Researcher: The target is dihydroorotate dehydrogenase from Rhodobacterales.

Target sequence: MLIFKILRRPDWDAFRAAGATAGFGIDLVDGFIHFSTAAQVAETAARHFATQSDLVLLALQADALGADLKWEPSRGNALFPHLYRPMTLSDVLWDKSLPLGLSGHIFPEGLW

Starting minibinder sequence: QQQQEQEGAGTPAGRRRRRALRRLYRLYRILRRAAYAKGVTPEQRAAFFSLRDAVAAAVYQLQ

Every structure and binding outcome discussed here is a computational prediction, not a measurement.

What happens when the binder has phenylalanine in place of Gln4, isoleucine in place of Arg32 and threonine in place of Ser50?

Modeller: A large predicted loss, with no reliable placement on the target. Binder Gln4 and Ser50 have no lasting contacts, but Arg32, in the first helix, forms a salt bridge with target Asp30 and hydrogen-bonds to target Val29's backbone. Isoleucine's side chain can do neither, a plausible cause that this trial doesn't isolate.

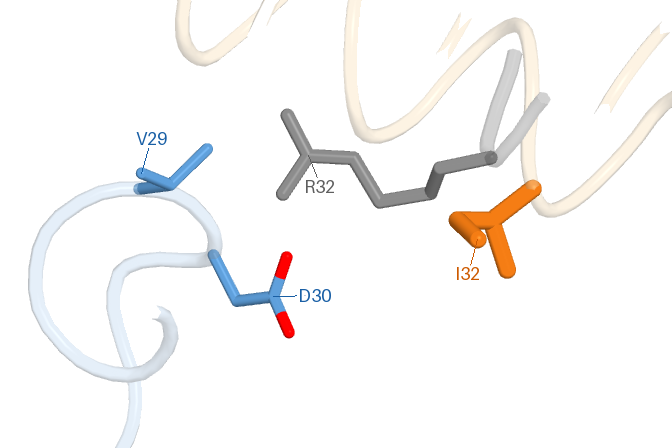
Isoleucine (orange) in place of binder Arg32 (gray), with target Val29 and Asp30 in blue. Here and below, any dashes link polar atoms that lie close in one sampled model; a bond that most other predictions lack is treated as absent in the text.

Researcher: What about valine in place of Tyr28, leucine in place of Pro42 and tyrosine in place of Ala56?

Modeller: The predicted loss is large, and the pose uncertain. In the baseline, binder Tyr28 rests against target Ile26, Val29 and Asp30, hydrogen-bonding to the last. On the binder's second helix, Ala56 also meets target Ile26, while Pro42's backbone bonds to target Asn77. Shrinking one neighbour of Ile26 and enlarging another may spoil the fit.

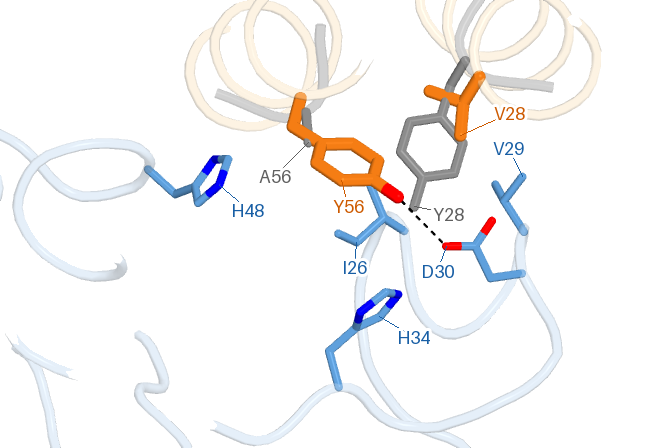
Valine in place of binder Tyr28 and tyrosine in place of Ala56, near target Ile26, Val29 and Asp30.

Researcher: And serine in place of Tyr25?

Modeller: That gives a predicted loss, without a dependable pose. This first-helix tyrosine covers target Gly25, Ile26 and Val29, and serine is probably too small and polar for that nonpolar patch.

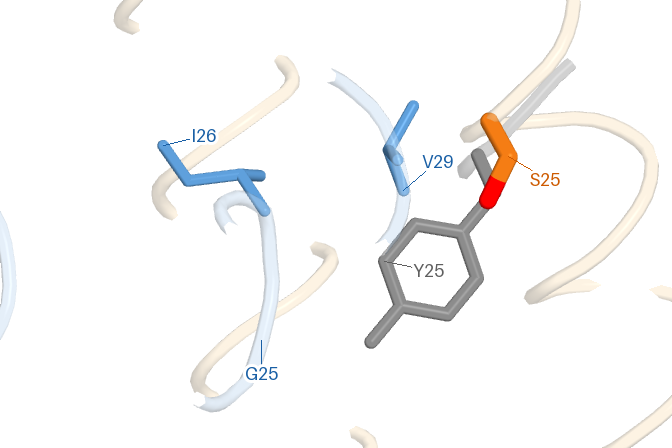
Serine in place of binder Tyr25, beside target Gly25, Ile26 and Val29.

Researcher: How does aspartate in place of Ser50 fare?

Modeller: It brings a predicted gain and becomes the baseline. Where serine has no stable partner, aspartate hydrogen-bonds to the backbone of target Gly76, and binder Asp53 now also leans against target Arg75. Carboxylates accept hydrogen bonds well, so this one may secure the second helix against the target loop.

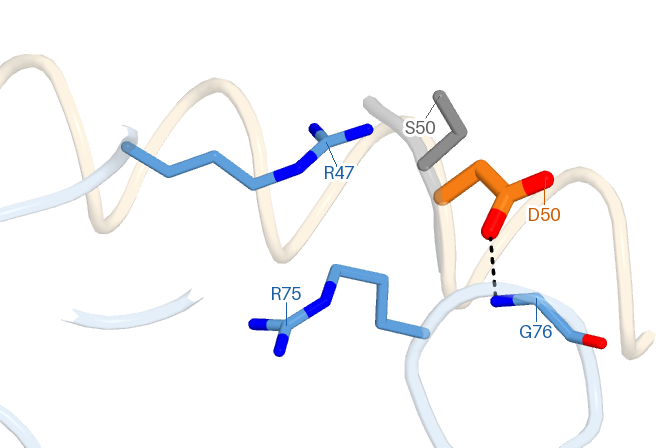
Aspartate in place of binder Ser50, with target Arg47, Arg75 and Gly76.

Researcher: Take glutamine in place of Tyr25, valine in place of Tyr28 and isoleucine in place of Arg29.

Modeller: Together they cause a large predicted loss, and the binder has no convincing placement. The original first-helix residues surround target Val29, with the tyrosines also reaching target Ile26. Losing the rings and the hydrogen bond to target Asp30 probably undermines this patch, though the individual effects can't be separated.

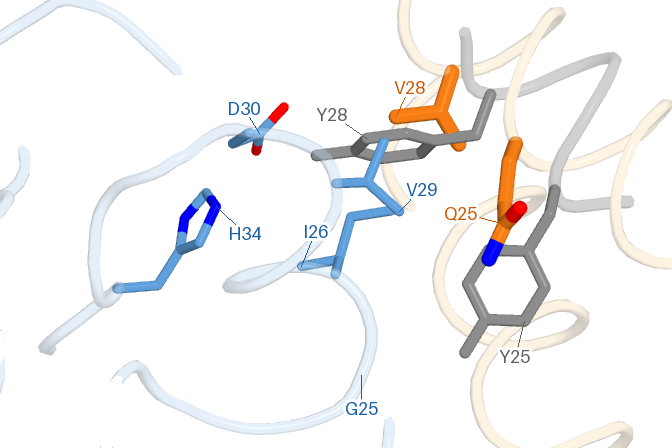
Valine in place of binder Tyr28 and glutamine in place of Tyr25, near target Ile26, Val29 and Asp30.

Researcher: What does aspartate in place of Ala57 do?

Modeller: It produces a predicted loss. This second-helix alanine sits against target His48. Aspartate keeps that contact, adding a hydrogen bond to it and a salt bridge with target Arg47, but binder Asp53 loses those same bonds. The carboxylates seem to compete for partners.

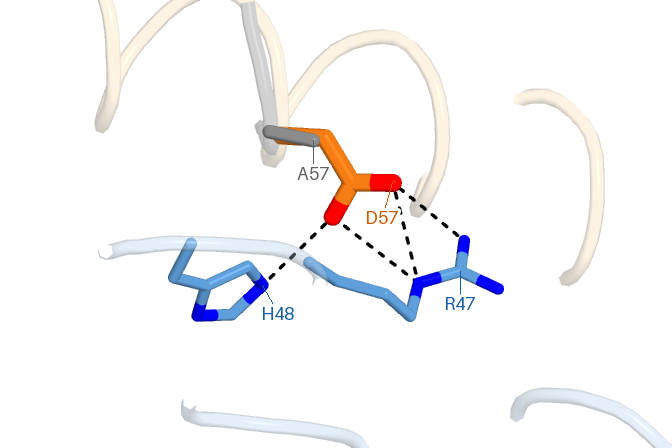
Aspartate in place of binder Ala57, beside target Arg47 and His48.

Researcher: And glutamate in place of Ala46, tyrosine in place of Asp53 and histidine in place of Gln61?

Modeller: A large predicted loss follows, leaving the pose unresolved. Along the baseline's second helix, Ala46 touches target Asn77, Asp53 pairs with target Arg47 and Arg75, and Gln61 bonds to target Arg47's backbone. A bulky neutral ring between the arginines is a likely problem, but any of these mutations could contribute.

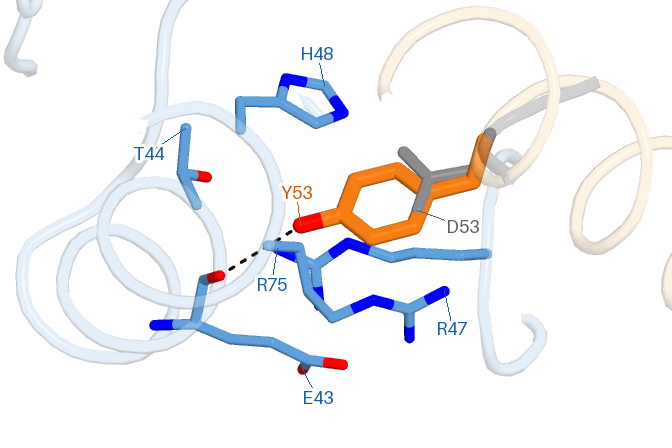
Tyrosine in place of binder Asp53, with target Arg47, His48 and Arg75.

Researcher: What about glutamine in place of Tyr60?

Modeller: This is a predicted gain, carried forward as the baseline. Late in the second helix, tyrosine contacts target Ile26 and His48, whereas glutamine lies against target His48 and Phe49. Its backbone keeps the hydrogen bond to target Arg8 but loses that to Gln52. A slimmer polar side chain may fit more comfortably here.

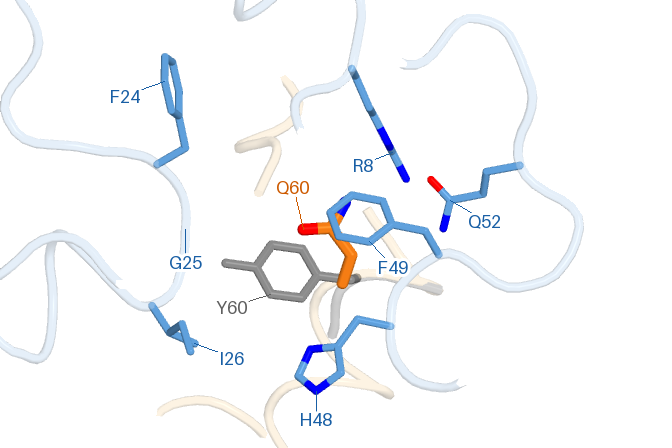
Glutamine in place of binder Tyr60, among target Arg8, Ile26, His48 and Phe49.

Researcher: Then valine in place of Gln60?

Modeller: Valine shows a predicted loss. It still meets target Arg8, His48 and Phe49, so the contacts don't explain the result. Its branching near the backbone, generally unfavorable in helices, might matter.

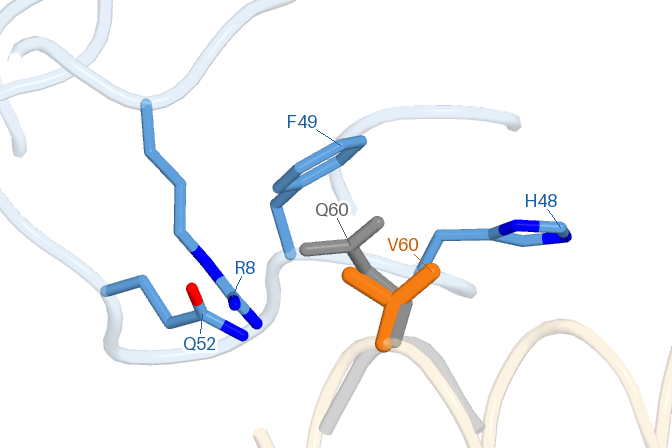
Valine in place of binder Gln60, with target Arg8, His48 and Phe49.

Researcher: How about arginine in place of Tyr25?

Modeller: The prediction is a loss. Arginine touches target Val29 but gives up Gly25 and Ile26, and binder Arg32 loses its packing against target Asp30. Taken with the serine trial, this suggests that the patch prefers a broad ring.

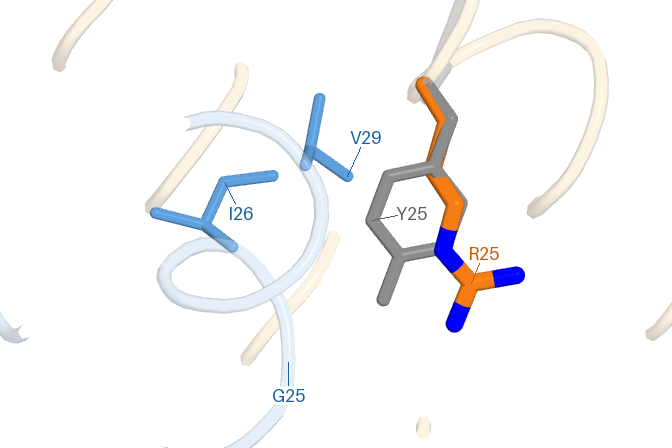
Arginine in place of binder Tyr25, beside target Gly25, Ile26 and Val29.

Researcher: And histidine in place of Gln1?

Modeller: Predicted binding is essentially unchanged, so the baseline stays. Glutamine, in the binder's opening loop, only grazes target Asp11, and histidine finds no regular partner.

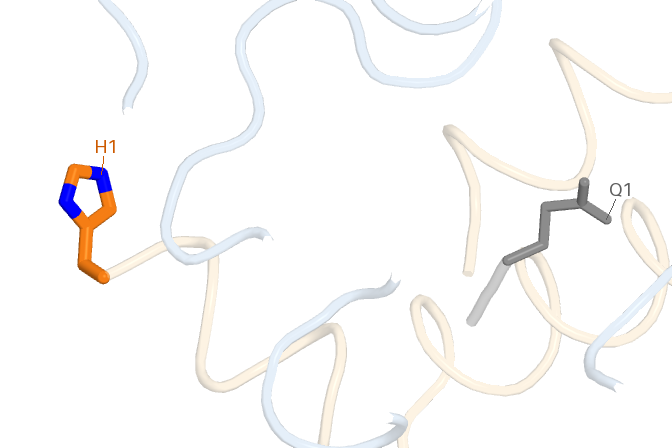
Histidine in place of binder Gln1, with the old binder overlaid on the new pose.

Researcher: What comes of tyrosine in place of Phe49, tryptophan in place of Asp53 and proline in place of Gln63?

Modeller: A large predicted loss, with no trustworthy pose. In the baseline, binder Phe49 lies against target Pro73 and Ser74, and the terminal Gln63 bonds through its backbone to target Arg8. Tryptophan cannot reproduce binder Asp53's salt bridges to target Arg47 and Arg75. Suspicion again falls on replacing that aspartate, but again other mutations accompany it.

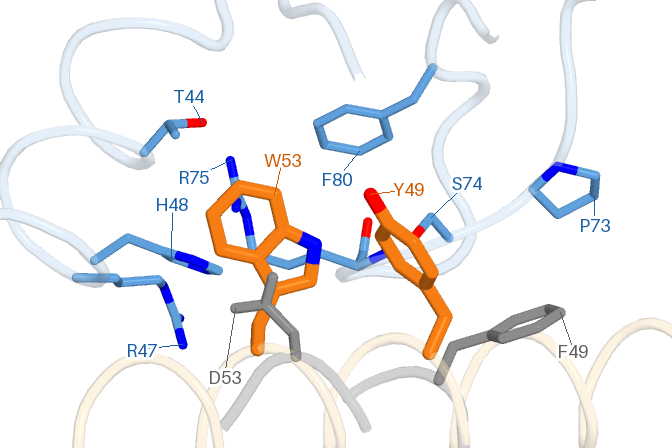
Tryptophan in place of binder Asp53 and tyrosine in place of Phe49, overlaid on the earlier pose near target Arg47, Pro73 and Arg75.

Researcher: What about asparagine in place of Gln2?

Modeller: The prediction stays level, and the mutation isn't kept. This loop position loses its contact with target Arg8, which apparently contributes little.

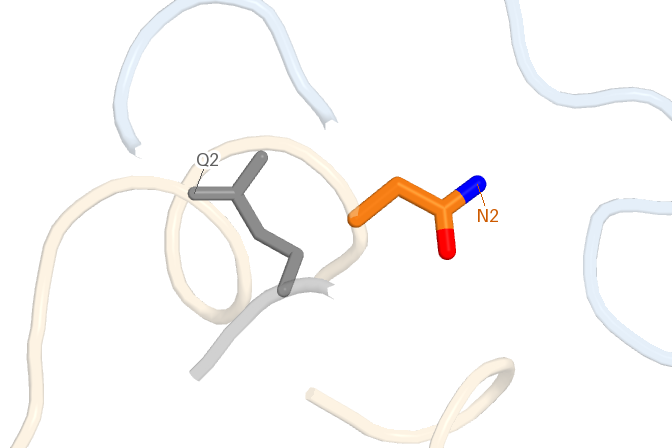
Asparagine in place of binder Gln2, with the old binder superimposed on the new pose.

Researcher: And tyrosine in place of Gln61?

Modeller: That alone gives a large predicted loss. Glutamine hydrogen-bonds to the backbone of target Arg47, while tyrosine merely brushes target Arg8. The amide probably fastens the end of the second helix in a way the rigid ring cannot.

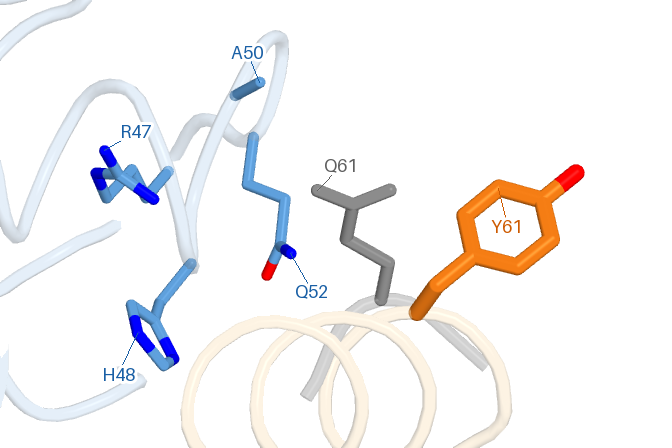
Tyrosine in place of binder Gln61, with target Arg47, His48, Ala50 and Gln52.

Researcher: How does glutamate in place of Gln6 fare?

Modeller: It is predicted to be neutral, and the baseline stands. Neither residue engages the target consistently from this loop. Binder Arg32 loses its packing against target Asp30, without evident cost.

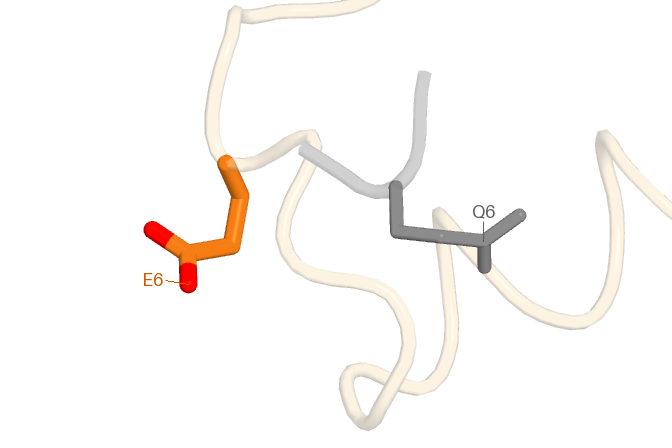
Glutamate in place of binder Gln6, with the old binder overlaid on the new pose.

Researcher: Take proline in place of Ala9, leucine in place of Phe49 and asparagine in place of Gln60.

Modeller: The combination yields a predicted gain, and all three enter the baseline. Binder loop position 9 has no lasting contact either way, and leucine keeps phenylalanine's contacts with target Pro73 and Ser74. Asparagine leaves target Phe49 but adds a hydrogen bond to His48 and, through its own backbone, to target Gln52. Binder Asp53 loses its salt bridge with target Arg47. The shorter amide may suit His48, but no single mutation can take the credit.

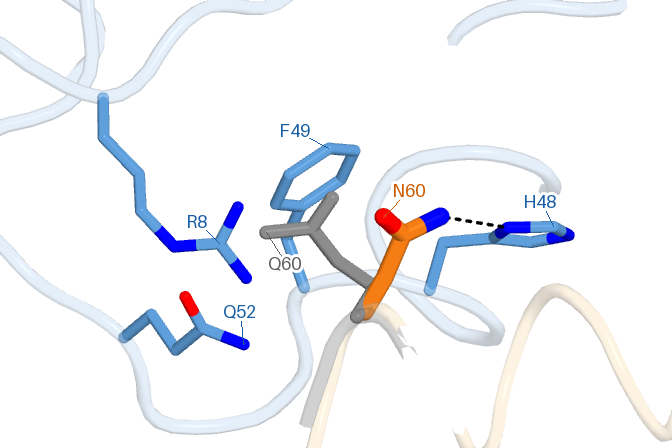
Asparagine in place of binder Gln60, among target Arg8, His48, Phe49 and Gln52.

Researcher: What does aspartate in place of Ala54 do?

Modeller: It makes no appreciable predicted difference and isn't retained. Unlike alanine, it reaches the target from the second helix, forming a salt bridge with Arg47, and binder Asp53 regains its own bridge there. The cost of stripping water from these charges may offset their attraction.

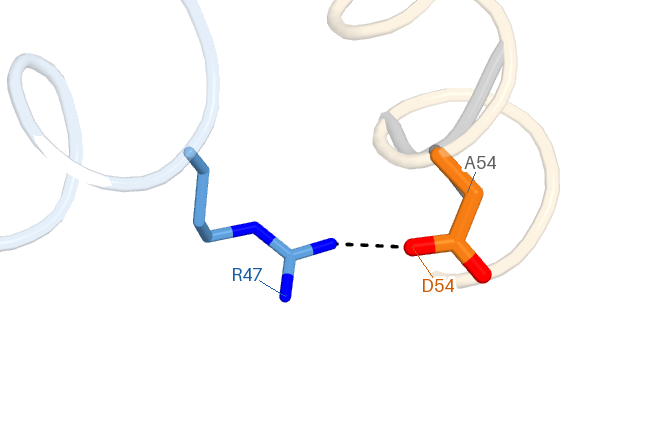
Aspartate in place of binder Ala54, beside target Arg47.

Researcher: And methionine in place of Val59?

Modeller: There is a large predicted loss. Either residue touches target Ile26 from the second helix. With methionine, however, binder Tyr25 loses contact with Ile26 and binder Gln61 loses its bond to target Arg47's backbone, although binder Asp53 recovers its bridge to that arginine. The longer side chain may push its neighbours out of position.

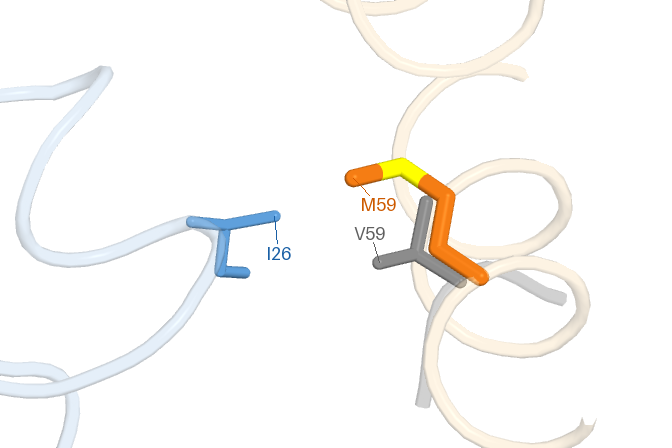
Methionine in place of binder Val59, beside target Ile26.

Researcher: Which design is best overall?

Modeller: The one with proline in place of Ala9, leucine in place of Phe49, aspartate in place of Ser50 and asparagine in place of Tyr60. It shows a large predicted gain over the start, with a confidently modelled interface.

Final sequence: QQQQEQEGPGTPAGRRRRRALRRLYRLYRILRRAAYAKGVTPEQRAAFLDLRDAVAAAVNQLQ

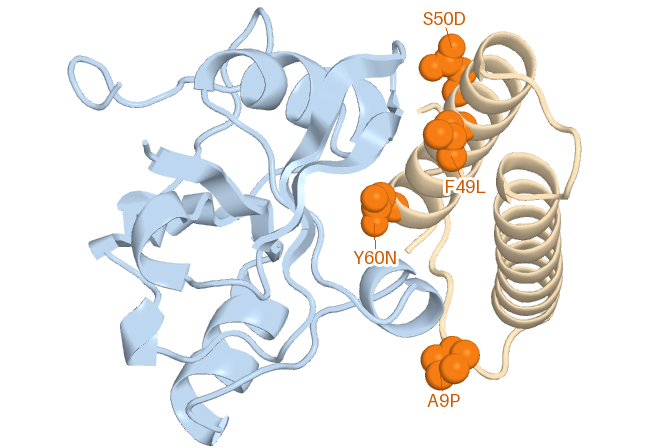
The final complex, with the target pale blue, the binder pale orange and side chains that differ from the start as orange spheres.

Researcher: What does this target want from a binder?

Modeller: The predictions favor close nonpolar cover for target Ile26 and Val29. Binder Tyr25 and Tyr28 supply rings, with compact Ala56 and Val59 alongside, while binder Arg29 touches Val29 and binder Arg32 pairs with target Asp30.

Along the second helix, they favor well-placed polar groups: binder Asp50 for target Gly76's backbone, Asp53 for target His48 and Arg75, an amide at 60 beside target His48, and Gln61 for target Arg47's backbone. A hydrophobic residue at binder position 49 covers target Pro73. Single mutations support the choices at binder positions 25, 50, 57, 59 and 61, and glutamine at 60; the rest depend on contacts and combined mutations.

The predictions argue against serine or arginine at binder position 25, aspartate instead of alanine at 57, a longer chain at 59, valine at 60, and a bulky ring at 61 or, probably, 53. Single mutations in the opening loop matter little, and an added salt bridge need not bring a predicted gain, especially when it takes a neighbour's partner.